A phenylalanine in a strand of the target, a dehydratase from Bacillales, lay at the heart of the site, its side chain meeting the binder while its backbone offered hydrogen bonds. The binder was a miniprotein of 94 residues. Structures and outcomes alike were computed, not measured in an assay.

Target sequence: MDLDKSVIGLKSEKYVFEVEKRHVYQFASAIGDDNLLYTDQEYAKQSPYEGMIVPPTFPVAMNNGDVELPLQLDHRRMLHGEQEFLYYQPIRIGDRLHCQMKVSDLYDREGKSGKMQFLVLDTEMKDKQGELVCISRMNIIYRQLTKT

Starting binder: MSALRYLAVLGVMLSNVDLSPKQVERMRKIAERILAKLEKGEEVDDDEIIAQIMSIVASPAGPTGRIKMDFILDDDDETYEKAANEFLEAMGLR

Here is the predicted structure of the unmutated complex.
């Protein structure tokens, strides 16, 4: 069943994500980025950031599978079509981020295999004062299954 | 078949972005990991692979910044298979 535009504005429950040094180190290693800003506390303290930060792509690792939107999705129809990160502040080791996922948009396109829907999901990450730190935007292609 | 899409995206990146030798080597390592998963019949983790691909060209932003990447090439598997095979040949990994 195709998604209806009434899903725009749906939100997950709010959750807290703690940015742990070990997790960031493992992530940086896994993506093959040896930048000392992510791995060396003394180096990072002397940088303009004045402390260790996360790799720019780290927000993809902050979705631990417990985030649920109140909508029915067939995961077999989902393709990750676009990824965007908008930073308002750096994410730092030790941060406690207050997060919420939202359906920001839904739009249709005609593809070679029939109608495709584009579901735009934003995860807003805020500091303890409620100020934006980062928005992680996923544009999910919701397409017809073409084969058995 | 979703893994073939990521190989195709790497091919588009190789063709359209001036990459340093270090960046090309990181790209090669990502491709090798994808191939190893495919050969074992294992699934790739979409979030992990997307992070690895975007990280080839991503750098720390200043206090503010935007990083964006499009993983959409086409909506059929034959297009992805062709692009993925061309990329693998270009990298010497076929």
């Amino acid at each position: 069943m195709d998604l209806d535009k009434s899903v725009i504005g749906l939100k997950s429950e709010k959750y807290v994500f703690e940015v742990e040094k070990r997790h960031v180190y493992q992530f940086a290693s896994a993506i093959g980025d040896d930048n000392l800003l992510y791995t060396d506390q003394e180096y990072a303290k002397q940088s303009p950031y004045e402390g260790m930060i996360v790799p720019p792509t780290f927000p993809v690792a902050m979705n631990n599978g417990d985030v649920e939107l109140p909508l029915q999705l067939d995961h077999r129809r989902m393709l990750h079509g676009e990824q965007e990160f908008l930073y308002y502040q750096p994410i730092r080791i030790g941060d406690r981020l207050h997060c919420q996922m939202k359906v920001s948009d839904l739009y249709d396109r005609e593809g070679k295999s029939g109608k495709m829907q584009f579901l735009v999901l934003d995860t807003e990450m805020k500091d303890k004062q409620g100020e934006l730190v980062c928005i992680s935007r996923m544009n999910i292609i919701y397409r017809q299954l073409t084969k058995t | 078949m979703s893994a073939l899409r990521y190989l195709a995206v790497l091919g588009v990146m190789l063709s359209n972005v001036d990459l340093s030798p270090k960046q090309v080597e990181r790209m090669r390592k990502i491709a090798e990991r994808i191939l190893a998963k495919l050969e074992k019949g294992e699934e790739v983790d979409d979030d992990e692979i997307i992070a690895q691909i975007m990280s080839i060209v991503a750098s720390p932003a200043g206090p503010t910044g935007r990083i964006k990447m499009d993983f959409i090439l086409d909506d059929d598997d034959e297009t992805y298979e062709k692009a993925a095979n061309e990329f693998l040949e270009a990298m010497g990994l076929r």

At the outset, binder strand 65–70 paired with the target's backbone from Q83 to Y87, including that phenylalanine, F85. The binder's third helix lay against target F27, A30 and I31, and the connecting loop reached target L37, Y38 and Y49. Below, residues belong to the binder unless assigned to the target.

Computationally, the binder carrying Q52M/D70N bound more favorably than the starting design. In the third helix, methionine gave up glutamine's hydrogen bond to the backbone of target A30 but still packed on target I31, a suitably nonpolar partner. On the strand, asparagine removed a negative charge beside target E82, plausibly easing repulsion. Either could have been responsible, and both were carried forward.

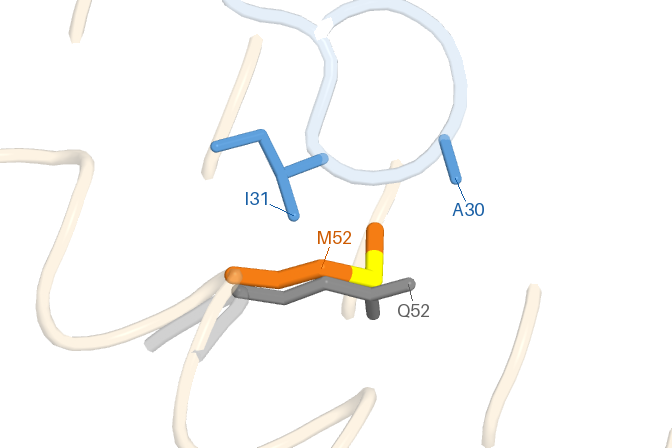
Q52M beside target A30 and I31, with the old side chain gray, the new one orange and target residues blue. Each close-up shows one of several predicted models, with close polar atoms joined by dashes; only those that persist from model to model count as bonds in the text.

The next round tested T64Y, and the computed verdict was neutral. This loop threonine had only grazed target Y87. Tyrosine made a backbone hydrogen bond there and packed on target Y88, but S55 lost its hydrogen bond to target T57 and A58 left target P56. The changes may have cancelled, and the running best stood.

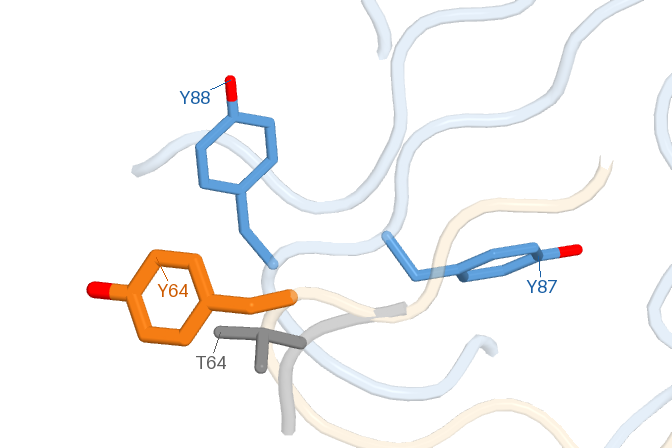
T64Y with target Y87 and Y88.

Where P60R/R66M/D75K was made, predicted affinity fell steeply. P60 had rested on target L37 and Y49, whereas arginine found no steady partner. Methionine at strand position 66 still touched target E84 but could not keep the salt bridge. In the following loop, K75 lost aspartate's faint contact with target K112. Any of these could have contributed, and all were discarded.

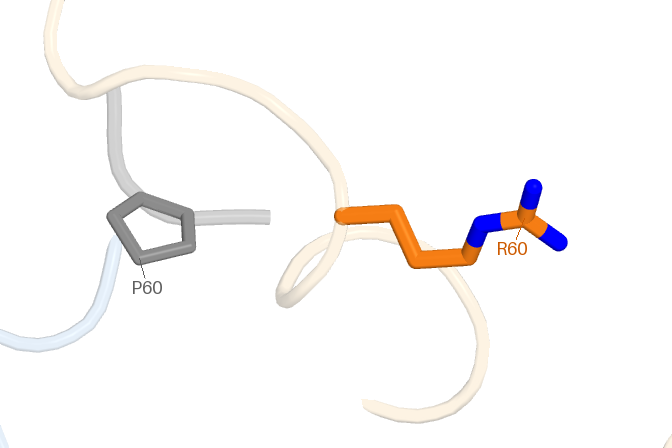
P60R, with the old binder laid onto the new pose and no target residue near enough to draw.

The modelled effect of M52A/G65A on binding was neutral. Alanine at 52 still reached target I31, and A65 retained the strand's backbone bond to target Y87, while contacts elsewhere came and went. Methionine's length therefore seemed dispensable, at least in this pairing. Neither mutation was kept.

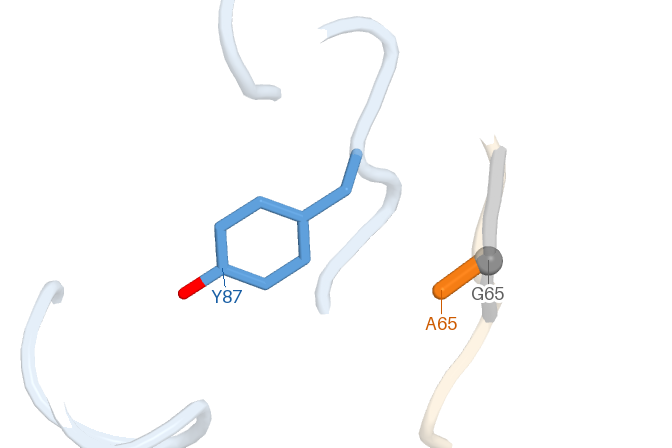
G65A beside target Y87.

The predicted verdict on A51G/M52E/P60T was reduced binding. Glycine traded the packing of A51 on target F27 for a backbone bond to target T57. Glutamate put a charge against the nonpolar target I31, and threonine abandoned proline's contacts with target L37 and Y49, merely brushing target P56. Poorer hydrophobic contact was a plausible common cause, and the set was dropped.

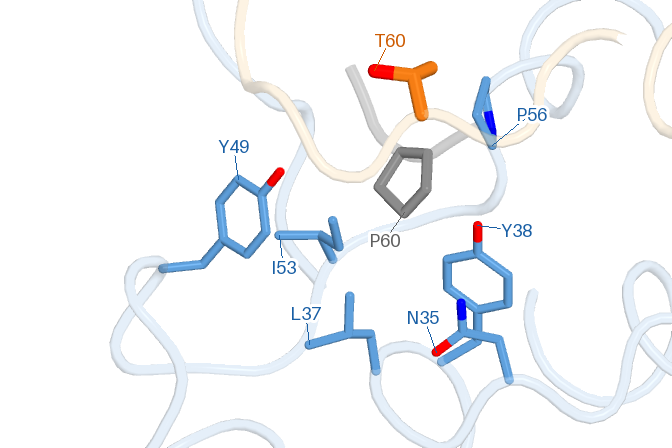
P60T among target N35, L37, Y38, Y49, I53 and P56.

Per the model, D46E probably left recognition of the target intact. Neither acid made steady contact from this position in the third helix, so the extra methylene had little to act on. Aspartate stayed.

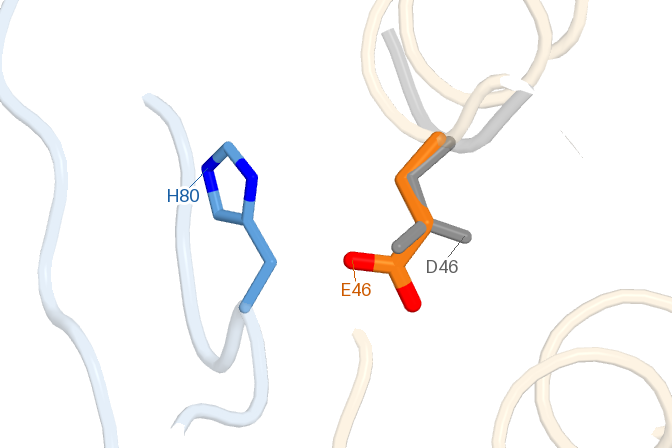
D46E near target H80.

In the calculations, the binder carrying R26E/T64V bound less favorably than the running best. From the second helix, R26 had hydrogen-bonded to the backbone of target G32 and lain against target D33. Glutamate, unable to donate that bond and matching the aspartate's charge, did neither. V64 remained peripheral, making the lost arginine the likelier cause, though it was not tested alone. Both were rejected.

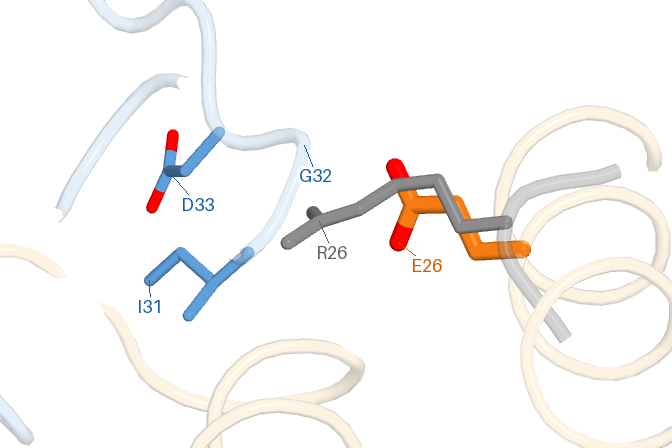
R26E with target I31, G32 and D33.

For K22Q/M54L/N70M, the computed verdict was a large loss. Glutamine forfeited the second helix's salt bridge from K22 to target D34. L54 kept methionine's contacts with target Q83 and F85 and added target T57, but neighboring I50 and S55 each lost a contact, perhaps displaced by the branched side chain. M70 set a nonpolar group against target E82. The blame could not be divided, and none was retained.

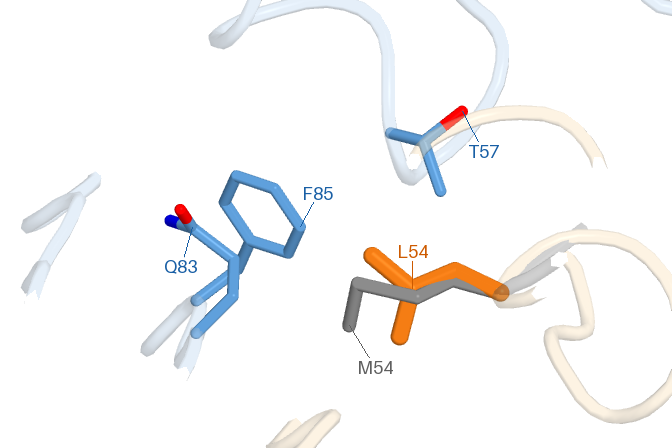
M54L with target T57, Q83 and F85.

With E48L in place, predicted affinity climbed. Glutamate in the third helix had scarcely reached target A30, whereas leucine packed against it. A nonpolar side chain presumably covered the alanine's methyl group without the cost of burying a charge. Although I72 lost contact with target L79, this design became the running best.

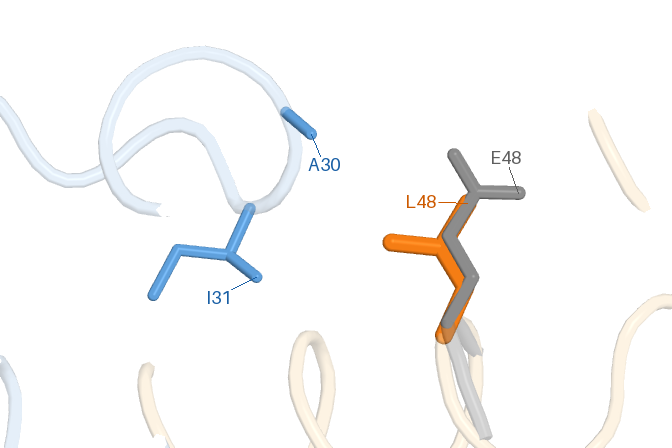
E48L beside target A30 and I31.

The computed effect of A61K was neutral. The loop alanine had packed on target Y87 and made a backbone bond to target Y49, and lysine kept only a glancing contact with the latter. New packing by P60 and T64 may have compensated. Alanine was retained.

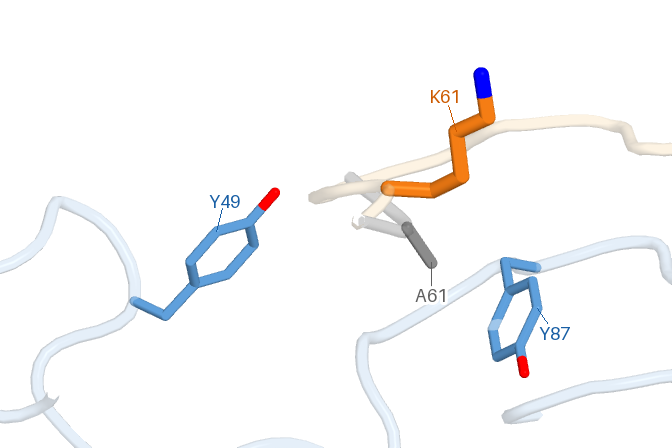
A61K with target Y49 and Y87.

The model's verdict on M52Q/P60D/M69Q was weaker binding. Q52 regained its bond to target A30, and Q69 preserved the strand's backbone bond to target Q83. Aspartate, however, gave up proline's packing on target L37 and Y49, and R26 and A61 lost hydrogen bonds. Proline's rigid, nonpolar ring seemed to suit this loop, although it was never replaced alone. The running best was unchanged.

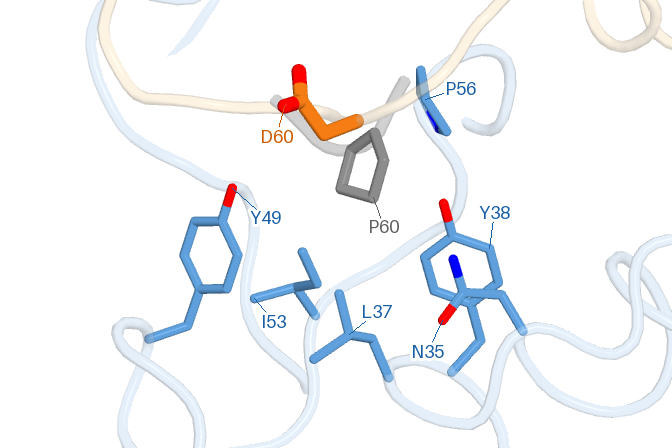
P60D among target N35, L37, Y38, Y49, I53 and P56.

According to the model, D47L/S55D/G62Y probably enhanced recognition of the target. In the third helix, L47 shed a charge while lightly touching target V60, H80 and now M138. D55 exchanged serine's bond to target T57 for packing on target I31 and D33, despite the latter's like charge. In the loop, Y62 made a backbone bond to target Y49, which glycine had only skimmed. With other packing both gained and lost, the contacts did not clearly explain the improvement. All three were carried forward.

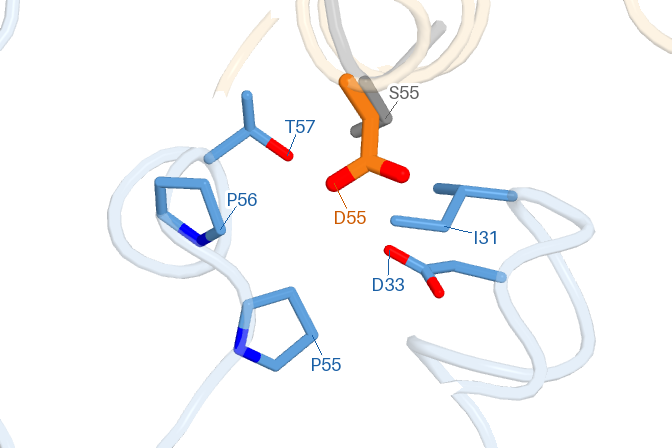
S55D with target I31, D33, P55, P56 and T57.

Computationally, the binder carrying E32K bound comparably to the running best. This second-helix position had no steady target contact with either charge, which probably explained its indifference. The mutation was set aside.

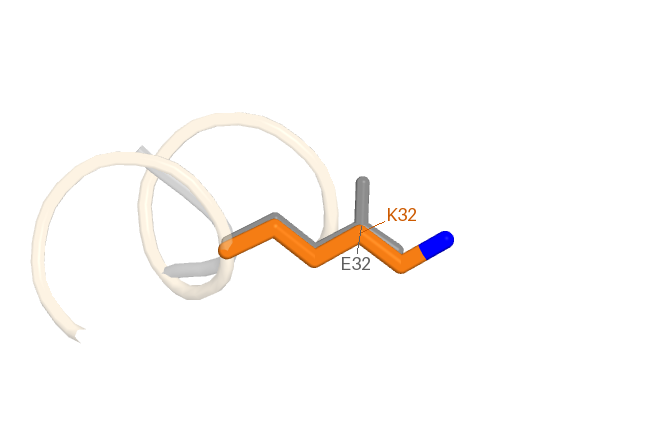
E32K, with no target residue near enough to draw.

S2L/M54A/M69Q came next, and the predicted result was a loss. In the first helix, L2 packed on target L79, which serine had hardly touched, but R5 lost its bond to the backbone of target H80. Q69 again kept its strand pairing. Alanine at 54 fell short of target Q83 and F85, plausibly leaving a gap where methionine had been. None was adopted.

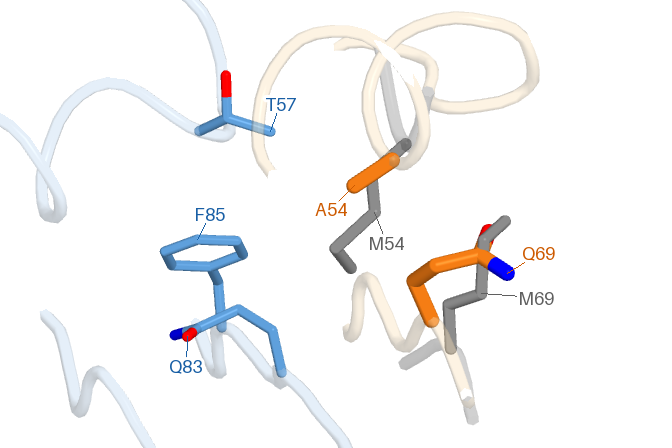
M69Q and M54A with target T57, Q83 and F85.

When D55P/P63I was made, modelled affinity dropped sharply. Proline, which lacks the amide hydrogen used in helical bonding, left target I31 and D33 for target T57. In the loop, I63 touched target Y87 in place of target Y49 and P90. K22 lost its salt bridge, and R26 traded its bonds to the target backbone for a salt bridge with target D33, suggesting that the binder had shifted. Both mutations were discarded.

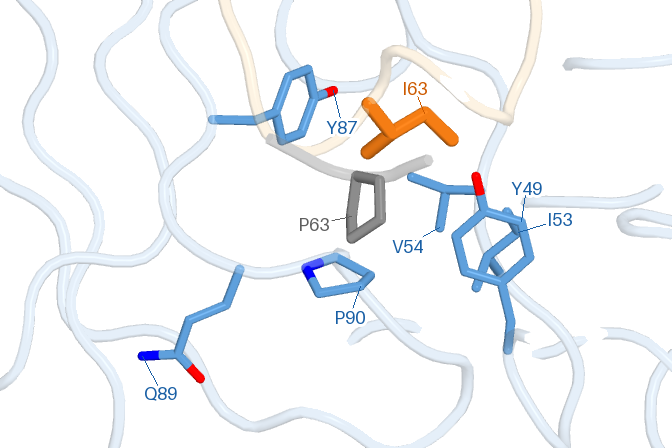
P63I among target Y49, I53, V54, Y87, Q89 and P90.

The predicted effect of D46E, now made on the newer running best, was neutral. Glutamate just reached target H80, apparently too lightly to matter, and aspartate again stayed.

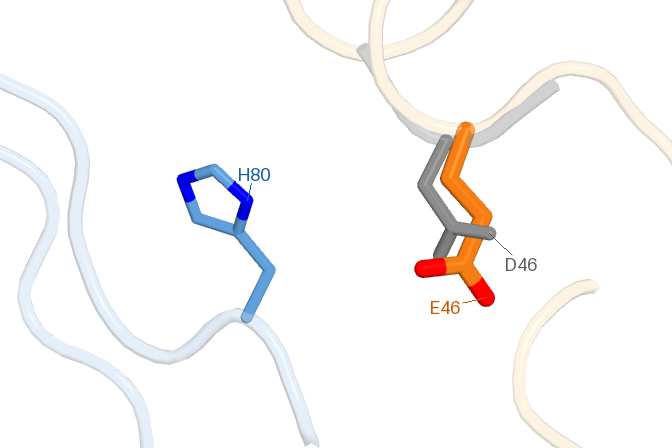
D46E near target H80.

The computed verdict on A51Q/K68A was reduced binding. Glutamine added target T57 and V60 to alanine's contact with target F27, but may have crowded a largely nonpolar spot. On the strand, A68 lost touch with target E82 and removed a positive charge beside target E82 and E84. The bond from N70 to target E82 also disappeared. Neither mutation was kept.

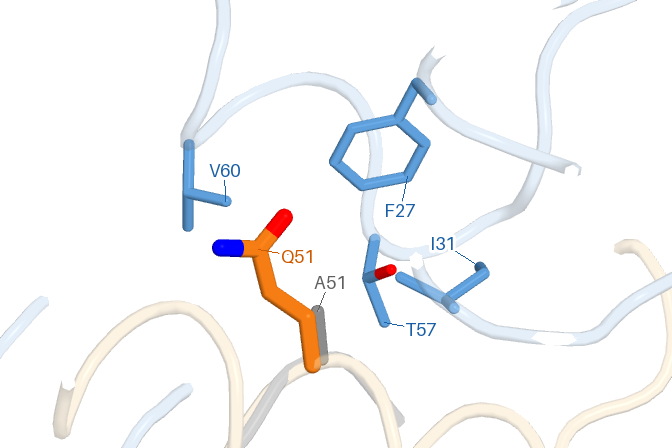
A51Q with target F27, I31, T57 and V60.

The best design overall carried D47L/E48L/Q52M/S55D/G62Y/D70N. It was predicted to bind far better than the start, with a confidently modelled interface.

Final binder: MSALRYLAVLGVMLSNVDLSPKQVERMRKIAERILAKLEKGEEVDDLLIIAMIMDIVASPAYPTGRIKMNFILDDDDETYEKAANEFLEAMGLR

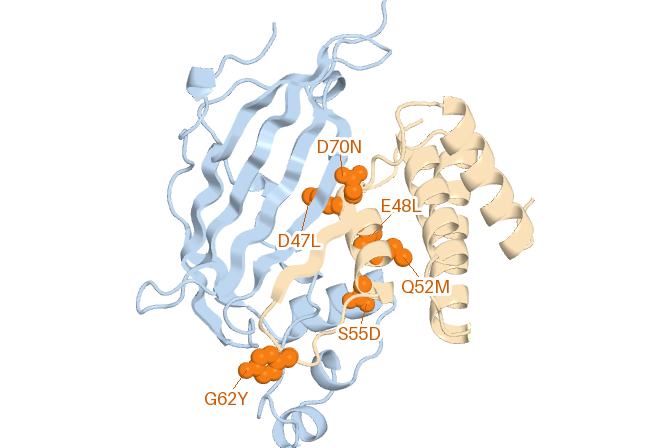
The final complex, with the target pale blue, the binder pale orange and side chains that differ from the start as orange spheres.

The predictions favored a binder strand paired with the target's backbone from G81 to Y87, with R66 and K68 beside target E84 and E82 and a neutral, polar residue at 70. In the third helix, they favored leucine at 48 against target A30, the only gain traced to a single mutation, along with alanine at 51 on target F27, a nonpolar residue at 52 on target I31, and methionine at 54 on target Q83 and F85. The preferred designs also kept K22 and R26 facing target G32 to D34, and prolines at 60 and 63 against target Y38 and Y49.

The changes to avoid, inferred from combined mutations, were removing those positive charges, replacing the loop prolines, resizing residues 51 or 54, and putting proline at 55. The substitutions tried at 32, 46 and 61, and tyrosine at 64, made little predicted difference.